Scientist: The target is a LemA family protein from Flavobacteriales.

Target sequence: MIFTYNKIVKNKNQIDFALKNIDVQLKKRFEALPNLVAVLKKYMSHEKGIFEKIAELRAAIQNSKNRNEQLEAEQELSHLLGGINLTVENYPELKTNESVIHLQRSINEYAEQISASQRAYNGAVLNYNDSITVFPNNIVAKLFGFSKEEYISIISNEEERRNPDLNTIL

Starting minibinder: LILYILLYFAYDYVDDAKNAYNNDAIERLGGMSKEERKEFLKEMRRTRRKYLRILEIIQILQIIVAA

A model of the two together, with the target as the first chain:
């Protein structure tokens, strides 16, 4: 029984670690936004709405104290950045511009790092939820007040390729 | 006592294998279409149930040996 409790706690701690790693990846993108905007202004100045929306979302992320509001703004930011890739495809001269190519690469790298960290979080949640649903672990979990943790939606540049809601499937 | 220790290590081994499978499955779900997900989810549930049953049996055996 004591070893079962320690294993449940270990799995729960892995969730907290994975959550902090998501925050690290989101912070990296947040800090890169001024540089991304600078490139946009230089080469895509006719996309004034994008600059304004990025600034709006950056302010919302910085001022938010509610995690749900912060994550919603991060989702909108991911969608907006994905749209930049599509916009560049409409301008053949920009597709060969080294600064624009670097911009697109950076956007994609941040998106991949964030997505990978969220998948790791969901994996940790799955492992934890498994550890508290099996007899006799479920009895220990009930006695000590361990409950299932919720999975998160994966932030994506493409709305149509969002991962399924794991809370309803698992 | 010796049997209990062996069961403890067997539990850890199977648990580690389950966790590795779960992590890989979550990664694979991210790259699948809706149709591919349905078949994969069936396989995933079957595999997870197998691992959980083995872990349950190991823990029941540990309780019996402790008595």
């Amino acid at each position: 029984m004591i070893f079962t409790y320690n294993k449940i706690v270990k799995n729960k701690n892995q969730i907290d670690f994975a959550l902090k790693n998501i925050d690290v990846q989101l912070k990296k993108r947040f800090e890169a936004l001024p540089n991304l905007v600078a490139v946009l202004k230089k080469y895509m100045s006719h996309e004034k709405g994008i600059f304004e929306k990025i600034a709006e979302l950056r302010a919302a992320i910085q001022n938010s104290k509610n995690r749900n509001e912060q994550l919603e703004a991060e989702q909108e930011l991911s969608h907006l950045l994905g749209g930049i890739n599509l916009t560049v495809e409409n301008y053949p001269e920009l597709k060969t511009n080294e600064s624009v190519i670097h911009l697109q690469r950076s956007i994609n790298e941040y998106a991949e790092q964030i997505s990978a960290s969220q998948r790791a979080y969901n994996g940790a949640v799955l492992n934890y939820n498994d550890s508290i649903t099996v007899f006799p672990n479920n009895i220990v979990a009930k006695l000590f007040g361990f409950s299932k943790e919720e999975y998160i939606s994966i932030i994506s540049n493409e709305e149509e390729r969002r991962n399924p809601d794991l809370n309803t499937i698992l | 006592l010796i049997l209990y220790i062996l069961l403890y290590f067997a539990y850890d081994y199977v648990d580690d294998a389950k966790n590795a499978y779960n992590n890989d499955a979550i990664e694979r779900l991210g790259g699948m279409s809706k149709e591919e997900r349905k078949e994969f989810l069936k396989e995933m549930r079957r595999t997870r149930r197998k691992y959980l049953r083995i872990l349950e049996i190991i823990q029941i055996l540990q309780i019996i040996v402790a008595a």

Colleague: All structures here are modelled, so every effect on binding is a prediction, not a measurement.

Scientist: Binder Ile26, in helix 1, rests against the target's Arg119 and Leu126. How would you characterise p.Ile26Tyr?

Colleague: Very unfavourable: predicted binding suffers badly, and no reliable pose emerges. The aromatic ring may be too bulky for this spot.

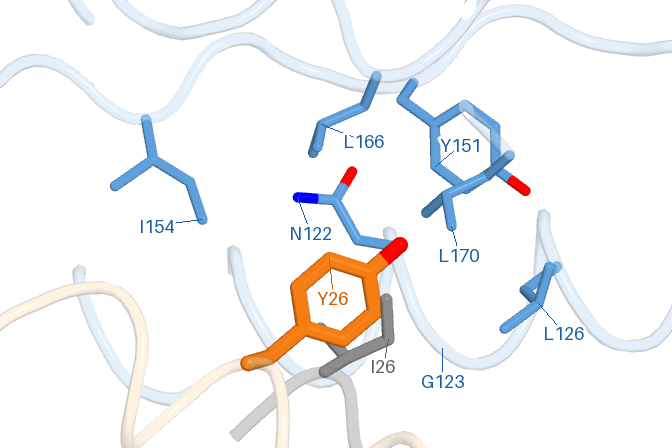
The p.Ile26Tyr site near target Asn122, Leu126 and Tyr151, with the old side chain gray, the new one orange and target residues blue. Here and below, any dashes link polar atoms that lie close in one sampled model; the text goes by what most predictions agree on, which may be fewer bonds.

Scientist: Binder Tyr11 touches target Lys7 and hydrogen-bonds to Asn137, while Glu56, in helix 2, lies against target Val134 and Phe135. Would p.Tyr11Ala/p.Glu56Ile strengthen binding?

Colleague: No, it is predicted to weaken, with the placement uncertain. Losing the tyrosine's ring and hydroxyl could matter, but either substitution may be responsible.

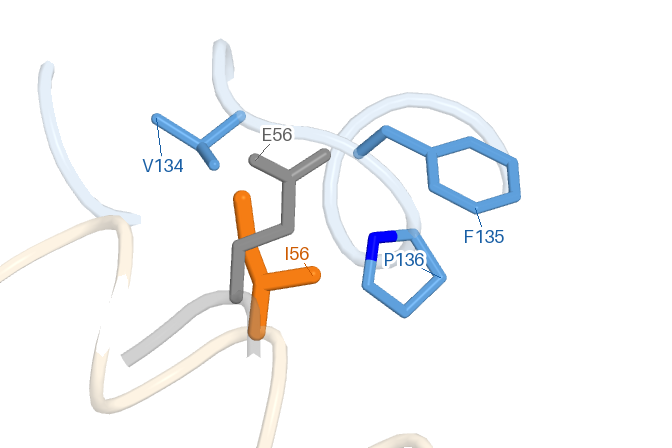
The p.Glu56Ile site near target Val134, Phe135 and Pro136.

Scientist: Binder Glu27 forms a salt bridge with target Arg119, and Leu52 sits against target Asp130 and Val134. Weaker or stronger with p.Glu27Lys/p.Leu52Val?

Colleague: Weaker in the prediction, without a dependable pose. Lysine could repel Arg119, and valine may reach too little of the surface.

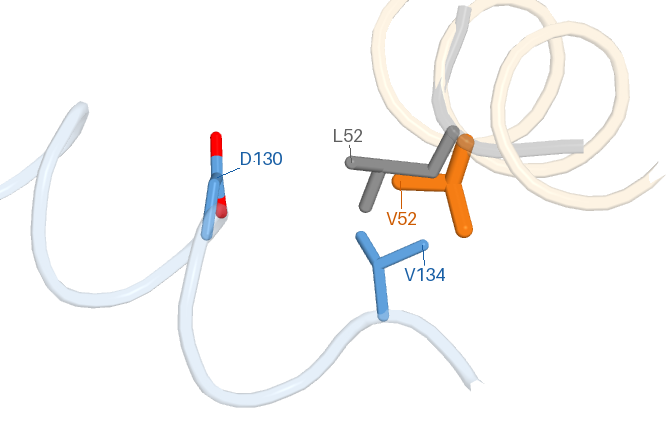
The p.Leu52Val site beside target Asp130 and Val134.

Scientist: Binder Arg48 touches target Leu126 and pairs with Asp130, one turn from our Leu52. What is the effect of p.Arg48Glu/p.Leu52Phe?

Colleague: Computed binding suffers heavily, and the binder cannot be placed confidently. Like charges would face each other at Asp130, and the ring may add crowding.

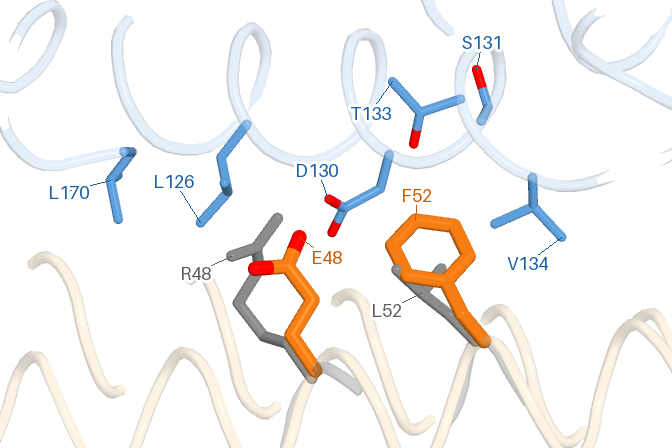
The p.Arg48Glu/p.Leu52Phe variant laid onto the earlier pose, near target Leu126, Asp130 and Val134.

Scientist: Binder Lys18 also forms a salt bridge with target Asp130. Would p.Lys18Arg tighten binding?

Colleague: Yes, the prediction is stronger, and this becomes the working design. Arg18 hydrogen-bonds to the backbone of target Asn127 instead, perhaps helped by its longer reach. Binder Ile63 gains contact with target Phe135, although our Asn22 loses its bond to Asp130 and our Glu56 leaves Val134.

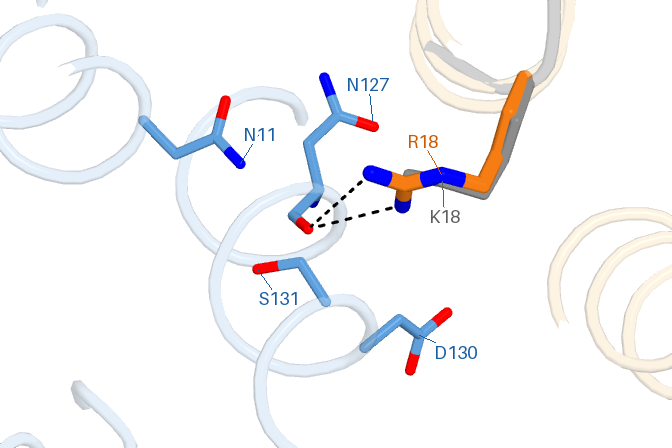
The p.Lys18Arg site near target Asn127, Asp130 and Ser131.

Scientist: Binder Ile26 touches target Arg119 and Leu126, and Gln59 touches target Pro136. Weaker or stronger with p.Ile26Met/p.Gln59Asn?

Colleague: Much weaker, as modelled. Met26 meets target Asn122, Gly123, Leu126 and Tyr151 but leaves Arg119. Asn59 keeps Pro136 and bonds to the target's Phe135 backbone. Polar contacts also appear elsewhere, so the contacts don't readily explain the drop.

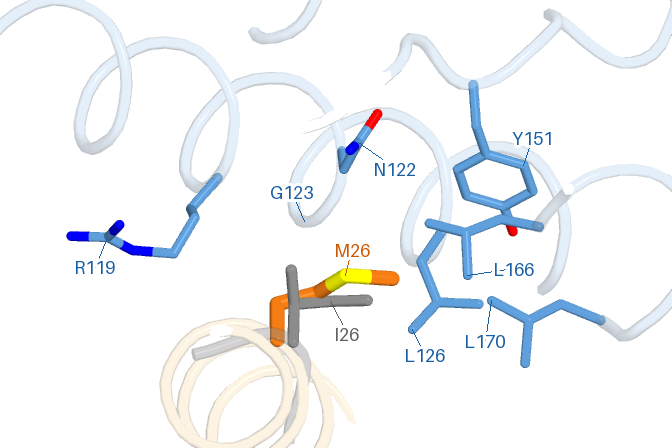
The p.Ile26Met site among target Arg119, Asn122, Leu126 and Tyr151.

Scientist: Binder Asp12 only grazes target Lys7, and Asn19 lies against target Asn127. Characterise p.Asp12Glu/p.Asn19Phe.

Colleague: Unfavourable: expected binding falls. Our Glu12 and Asp15 both pair with Lys7, while Tyr11 loses it. Phe19 touches target Gln14 and Asn127, polar neighbours that may suit a ring poorly.

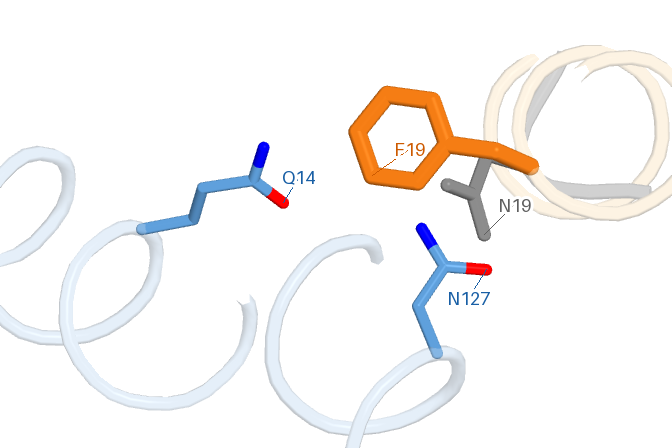
The p.Asn19Phe site beside target Gln14 and Asn127.

Scientist: If p.Leu52Asn replaces the leucine lying on target Asp130 and Val134, does binding get stronger?

Colleague: No, it weakens in the model. Asn52 keeps only Val134. New hydrogen bonds form elsewhere, but our Arg18 loses the Asn127 backbone and Ile63 loses Phe135. An amide is probably a poorer partner for valine than leucine is.

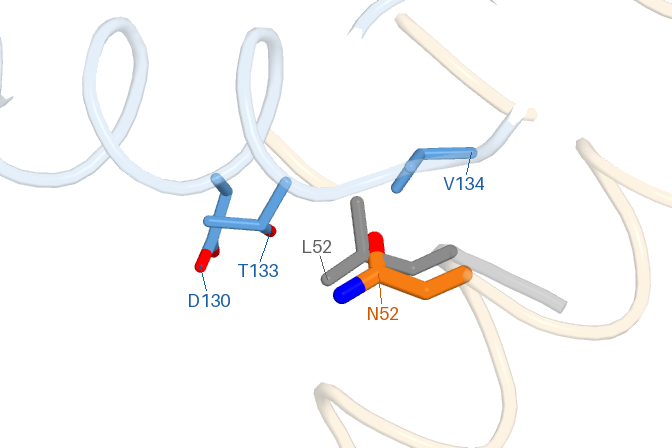
The p.Leu52Asn site near target Asp130, Thr133 and Val134.

Scientist: Binder Arg37 bonds to the backbone of target Glu160 and Arg161 and touches Pro164, while Arg48 pairs with target Asp130. Weaker or stronger with p.Arg37Met/p.Arg48Leu?

Colleague: Predicted to be far weaker, with no trustworthy pose. Neither replacement can supply arginine's charge or hydrogen bonds, though their shares of the loss are unknown.

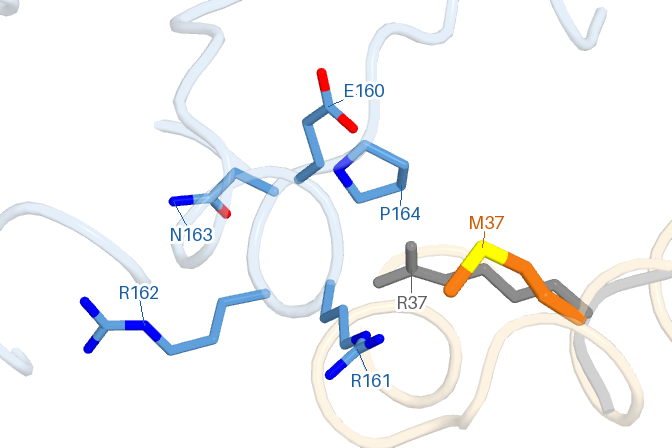
The p.Arg37Met site laid onto the earlier pose, near target Glu160, Arg161 and Pro164.

Scientist: What does p.Leu52Phe do alone, at that contact with target Asp130 and Val134?

Colleague: Predicted binding suffers severely, and the pose is uncertain. The ring is damaging even with our Arg48 intact, which suggests limited room.

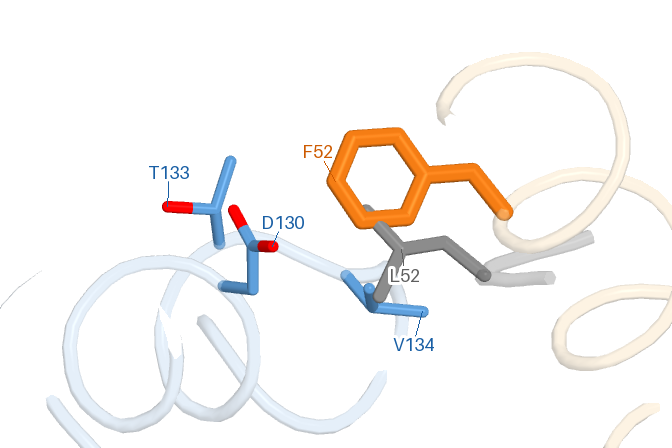
The p.Leu52Phe site near target Asp130, Thr133 and Val134.

Scientist: Binder Arg18 and Arg37 bond to the target backbone, at Asn127 and at Glu160 and Arg161 respectively. Would p.Arg18Thr/p.Arg37Trp strengthen binding?

Colleague: No, it is expected to weaken greatly, and no convincing pose is found. Threonine may be too short and tryptophan too rigid to preserve those bonds.

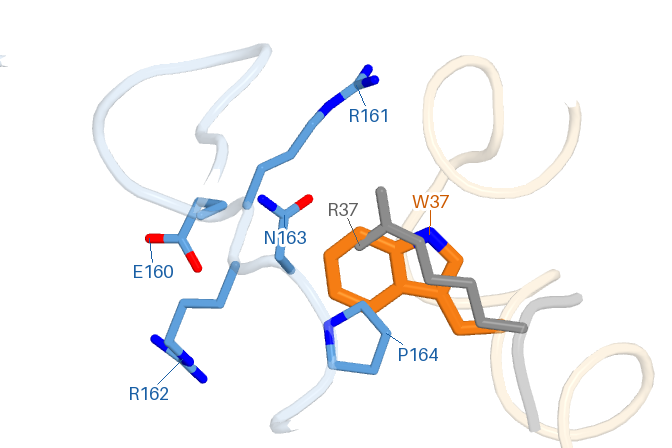
The p.Arg37Trp site near target Glu160, Arg161 and Pro164.

Scientist: Binder Leu1 has no lasting target contact, and Glu27 pairs with target Arg119. Weaker or stronger with p.Leu1Ser/p.Glu27Asp?

Colleague: Stronger, by prediction, so both enter the working design. Ser1 also lacks steady contact, Asp27 keeps the salt bridge, and our Glu56 gains a bond to the target's Phe135 backbone. The shorter acid may seat the helix better, but neither substitution is isolated.

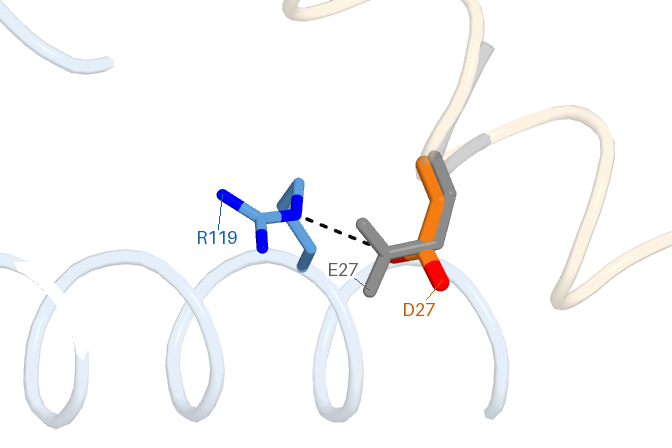
The p.Glu27Asp site facing target Arg119.

Scientist: Binder Asn19 touches target Asn127, and Leu29 just brushes target Arg162 and Leu166. How would you describe p.Asn19Met/p.Leu29Met?

Colleague: Neutral: computed binding is about the same, and neither is kept. Met19 still touches Asn127, and Met29 reaches target Pro164, apparently for little net benefit.

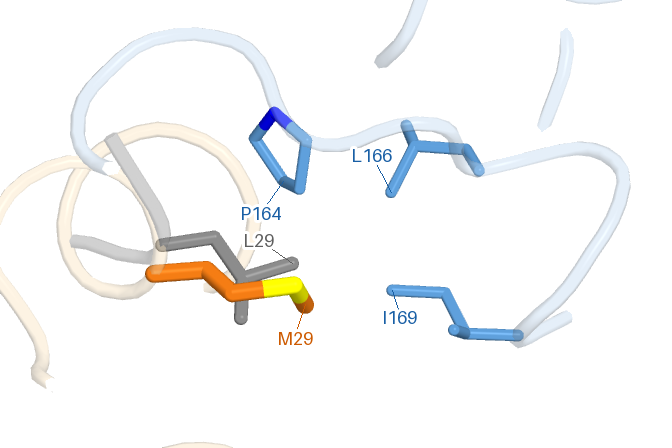
The p.Leu29Met site near target Pro164, Leu166 and Ile169.

Scientist: With binder Asn19 against target Asn127 and Gln59 against Pro136, would p.Asn19Tyr/p.Gln59Asn bind more tightly?

Colleague: No, less tightly in the model. Both contacts survive, Asn59 bonds to the target's Phe135 backbone, and our Asn22 bonds to target Asp130. These contacts leave the loss unexplained.

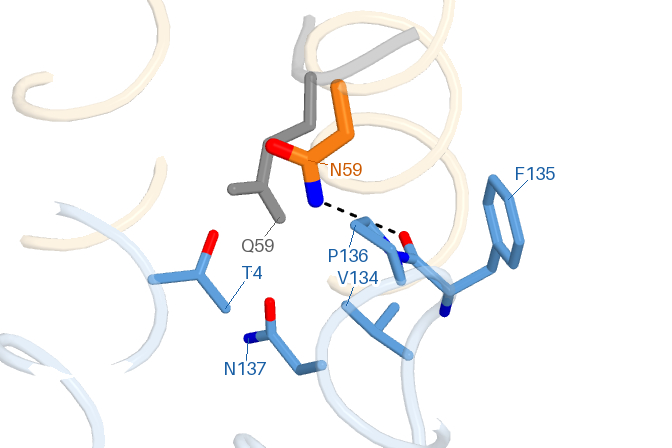
The p.Gln59Asn site near target Thr4, Phe135 and Pro136.

Scientist: Binder Tyr8 only skims target Phe3 and Lys7, and Asn23 hydrogen-bonds to target Asn127. Weaker or stronger with p.Tyr8Glu/p.Asn23Met?

Colleague: Predicted stronger, and both join the working design. Glu8 forms a salt bridge with Lys7, and Met23 covers target Ala120, Gly123 and Ala124. Those small residues plausibly leave a shallow surface that suits methionine, though either substitution could drive the gain.

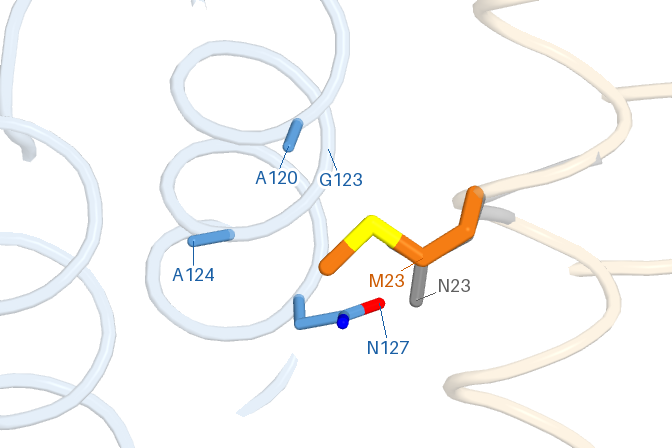
The p.Asn23Met site near target Ala120, Gly123, Ala124 and Asn127.

Scientist: Binder Asp12 now pairs with target Lys7 too. Characterise p.Asp12Asn.

Colleague: Neutral: predicted binding is essentially unaltered, and Asp12 stays. Asn12 makes no persistent contact, so perhaps our Glu8 is partner enough for Lys7.

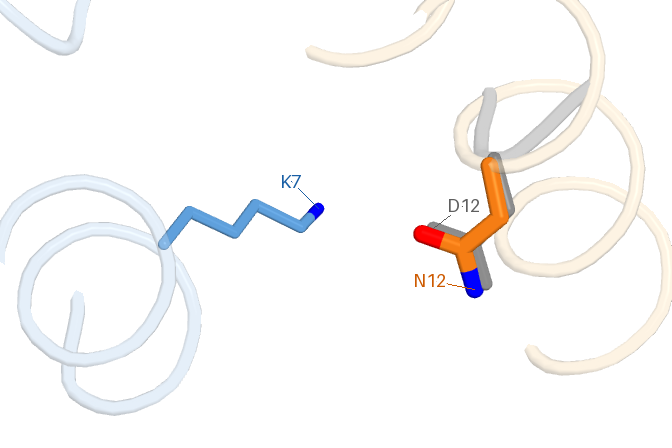
The p.Asp12Asn site near target Lys7.

Scientist: Binder Ile26 now touches target Arg119, Asn122 and Leu126. Would p.Ile26Met alone strengthen binding?

Colleague: No, modelled binding weakens. Met26 keeps Asn122 and Leu126 and adds target Gly123 and Tyr151, but loses Arg119. Compact, branched isoleucine may fit better than a longer, flexible chain.

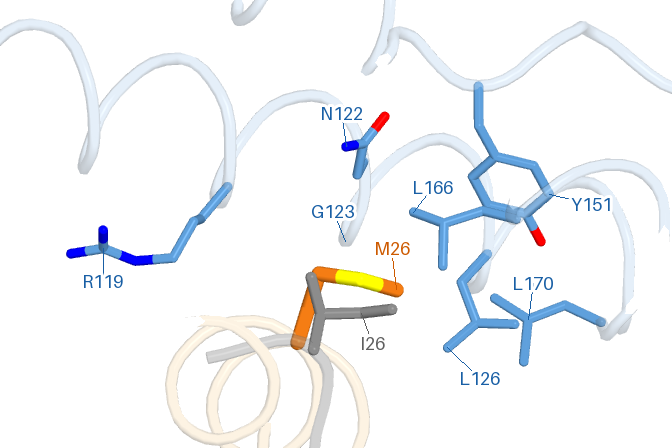
The p.Ile26Met site among target Arg119, Gly123, Leu126 and Tyr151.

Scientist: And p.Asp12Asn/p.Ile26Met, changing both that isoleucine and the acid paired with target Lys7: weaker or stronger?

Colleague: Weaker, as predicted for Met26 alone. Asn12 lacks steady contact, and Met26 touches target Asn122, Gly123, Leu126 and Leu166, again missing Arg119. The single substitutions point to methionine as the likely cause.

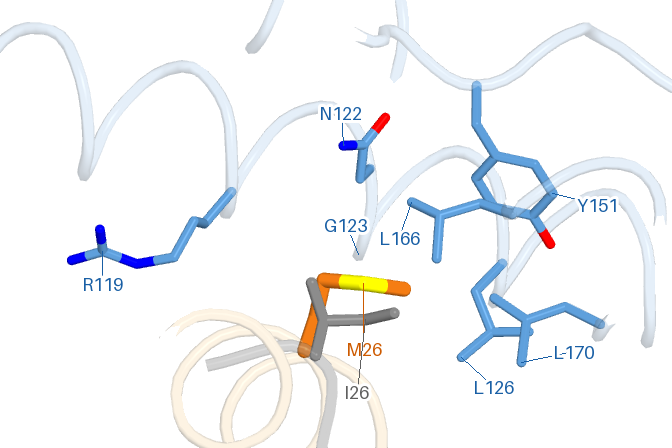
The p.Ile26Met site near target Asn122, Leu126 and Leu166.

Scientist: Which design is best overall?

Colleague: The one carrying p.Leu1Ser/p.Tyr8Glu/p.Lys18Arg/p.Asn23Met/p.Glu27Asp. It is predicted to bind far better than the start, with a confidently modelled interface.

Final sequence: SILYILLEFAYDYVDDARNAYNMDAIDRLGGMSKEERKEFLKEMRRTRRKYLRILEIIQILQIIVAA

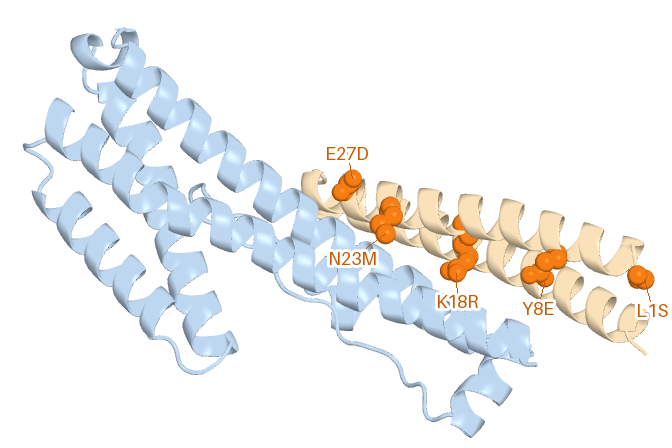
The final complex, target pale blue and binder pale orange, with side chains that differ from the start as orange spheres.

Scientist: What does this target want from a binder?

Colleague: In helix 1, the predictions favour acids at binder positions 8 and 27, facing target Lys7 and Arg119, and Arg18 reaching the Asn127 backbone. They also favour Met23 over the target's alanine and glycine patch, and Ile26 against Arg119, Asn122 and Leu126. The charge at position 12 looks dispensable alongside Glu8.

In helix 2, they favour keeping Arg37 by target Pro164, Arg48 paired with Asp130, Leu52 on Val134 and Gln59 by Thr4 and Pro136. Our Leu41 and Met44 cover target Ile169 and Leu170, and Ile60 and Ile63 cover Phe135, though none of these is varied.

The clearest things to avoid are tyrosine or methionine at 26 and phenylalanine or asparagine at 52. Paired substitutions also argue, less directly, against rings at 19, charge reversals at 27 or 48, and giving up the interface arginines.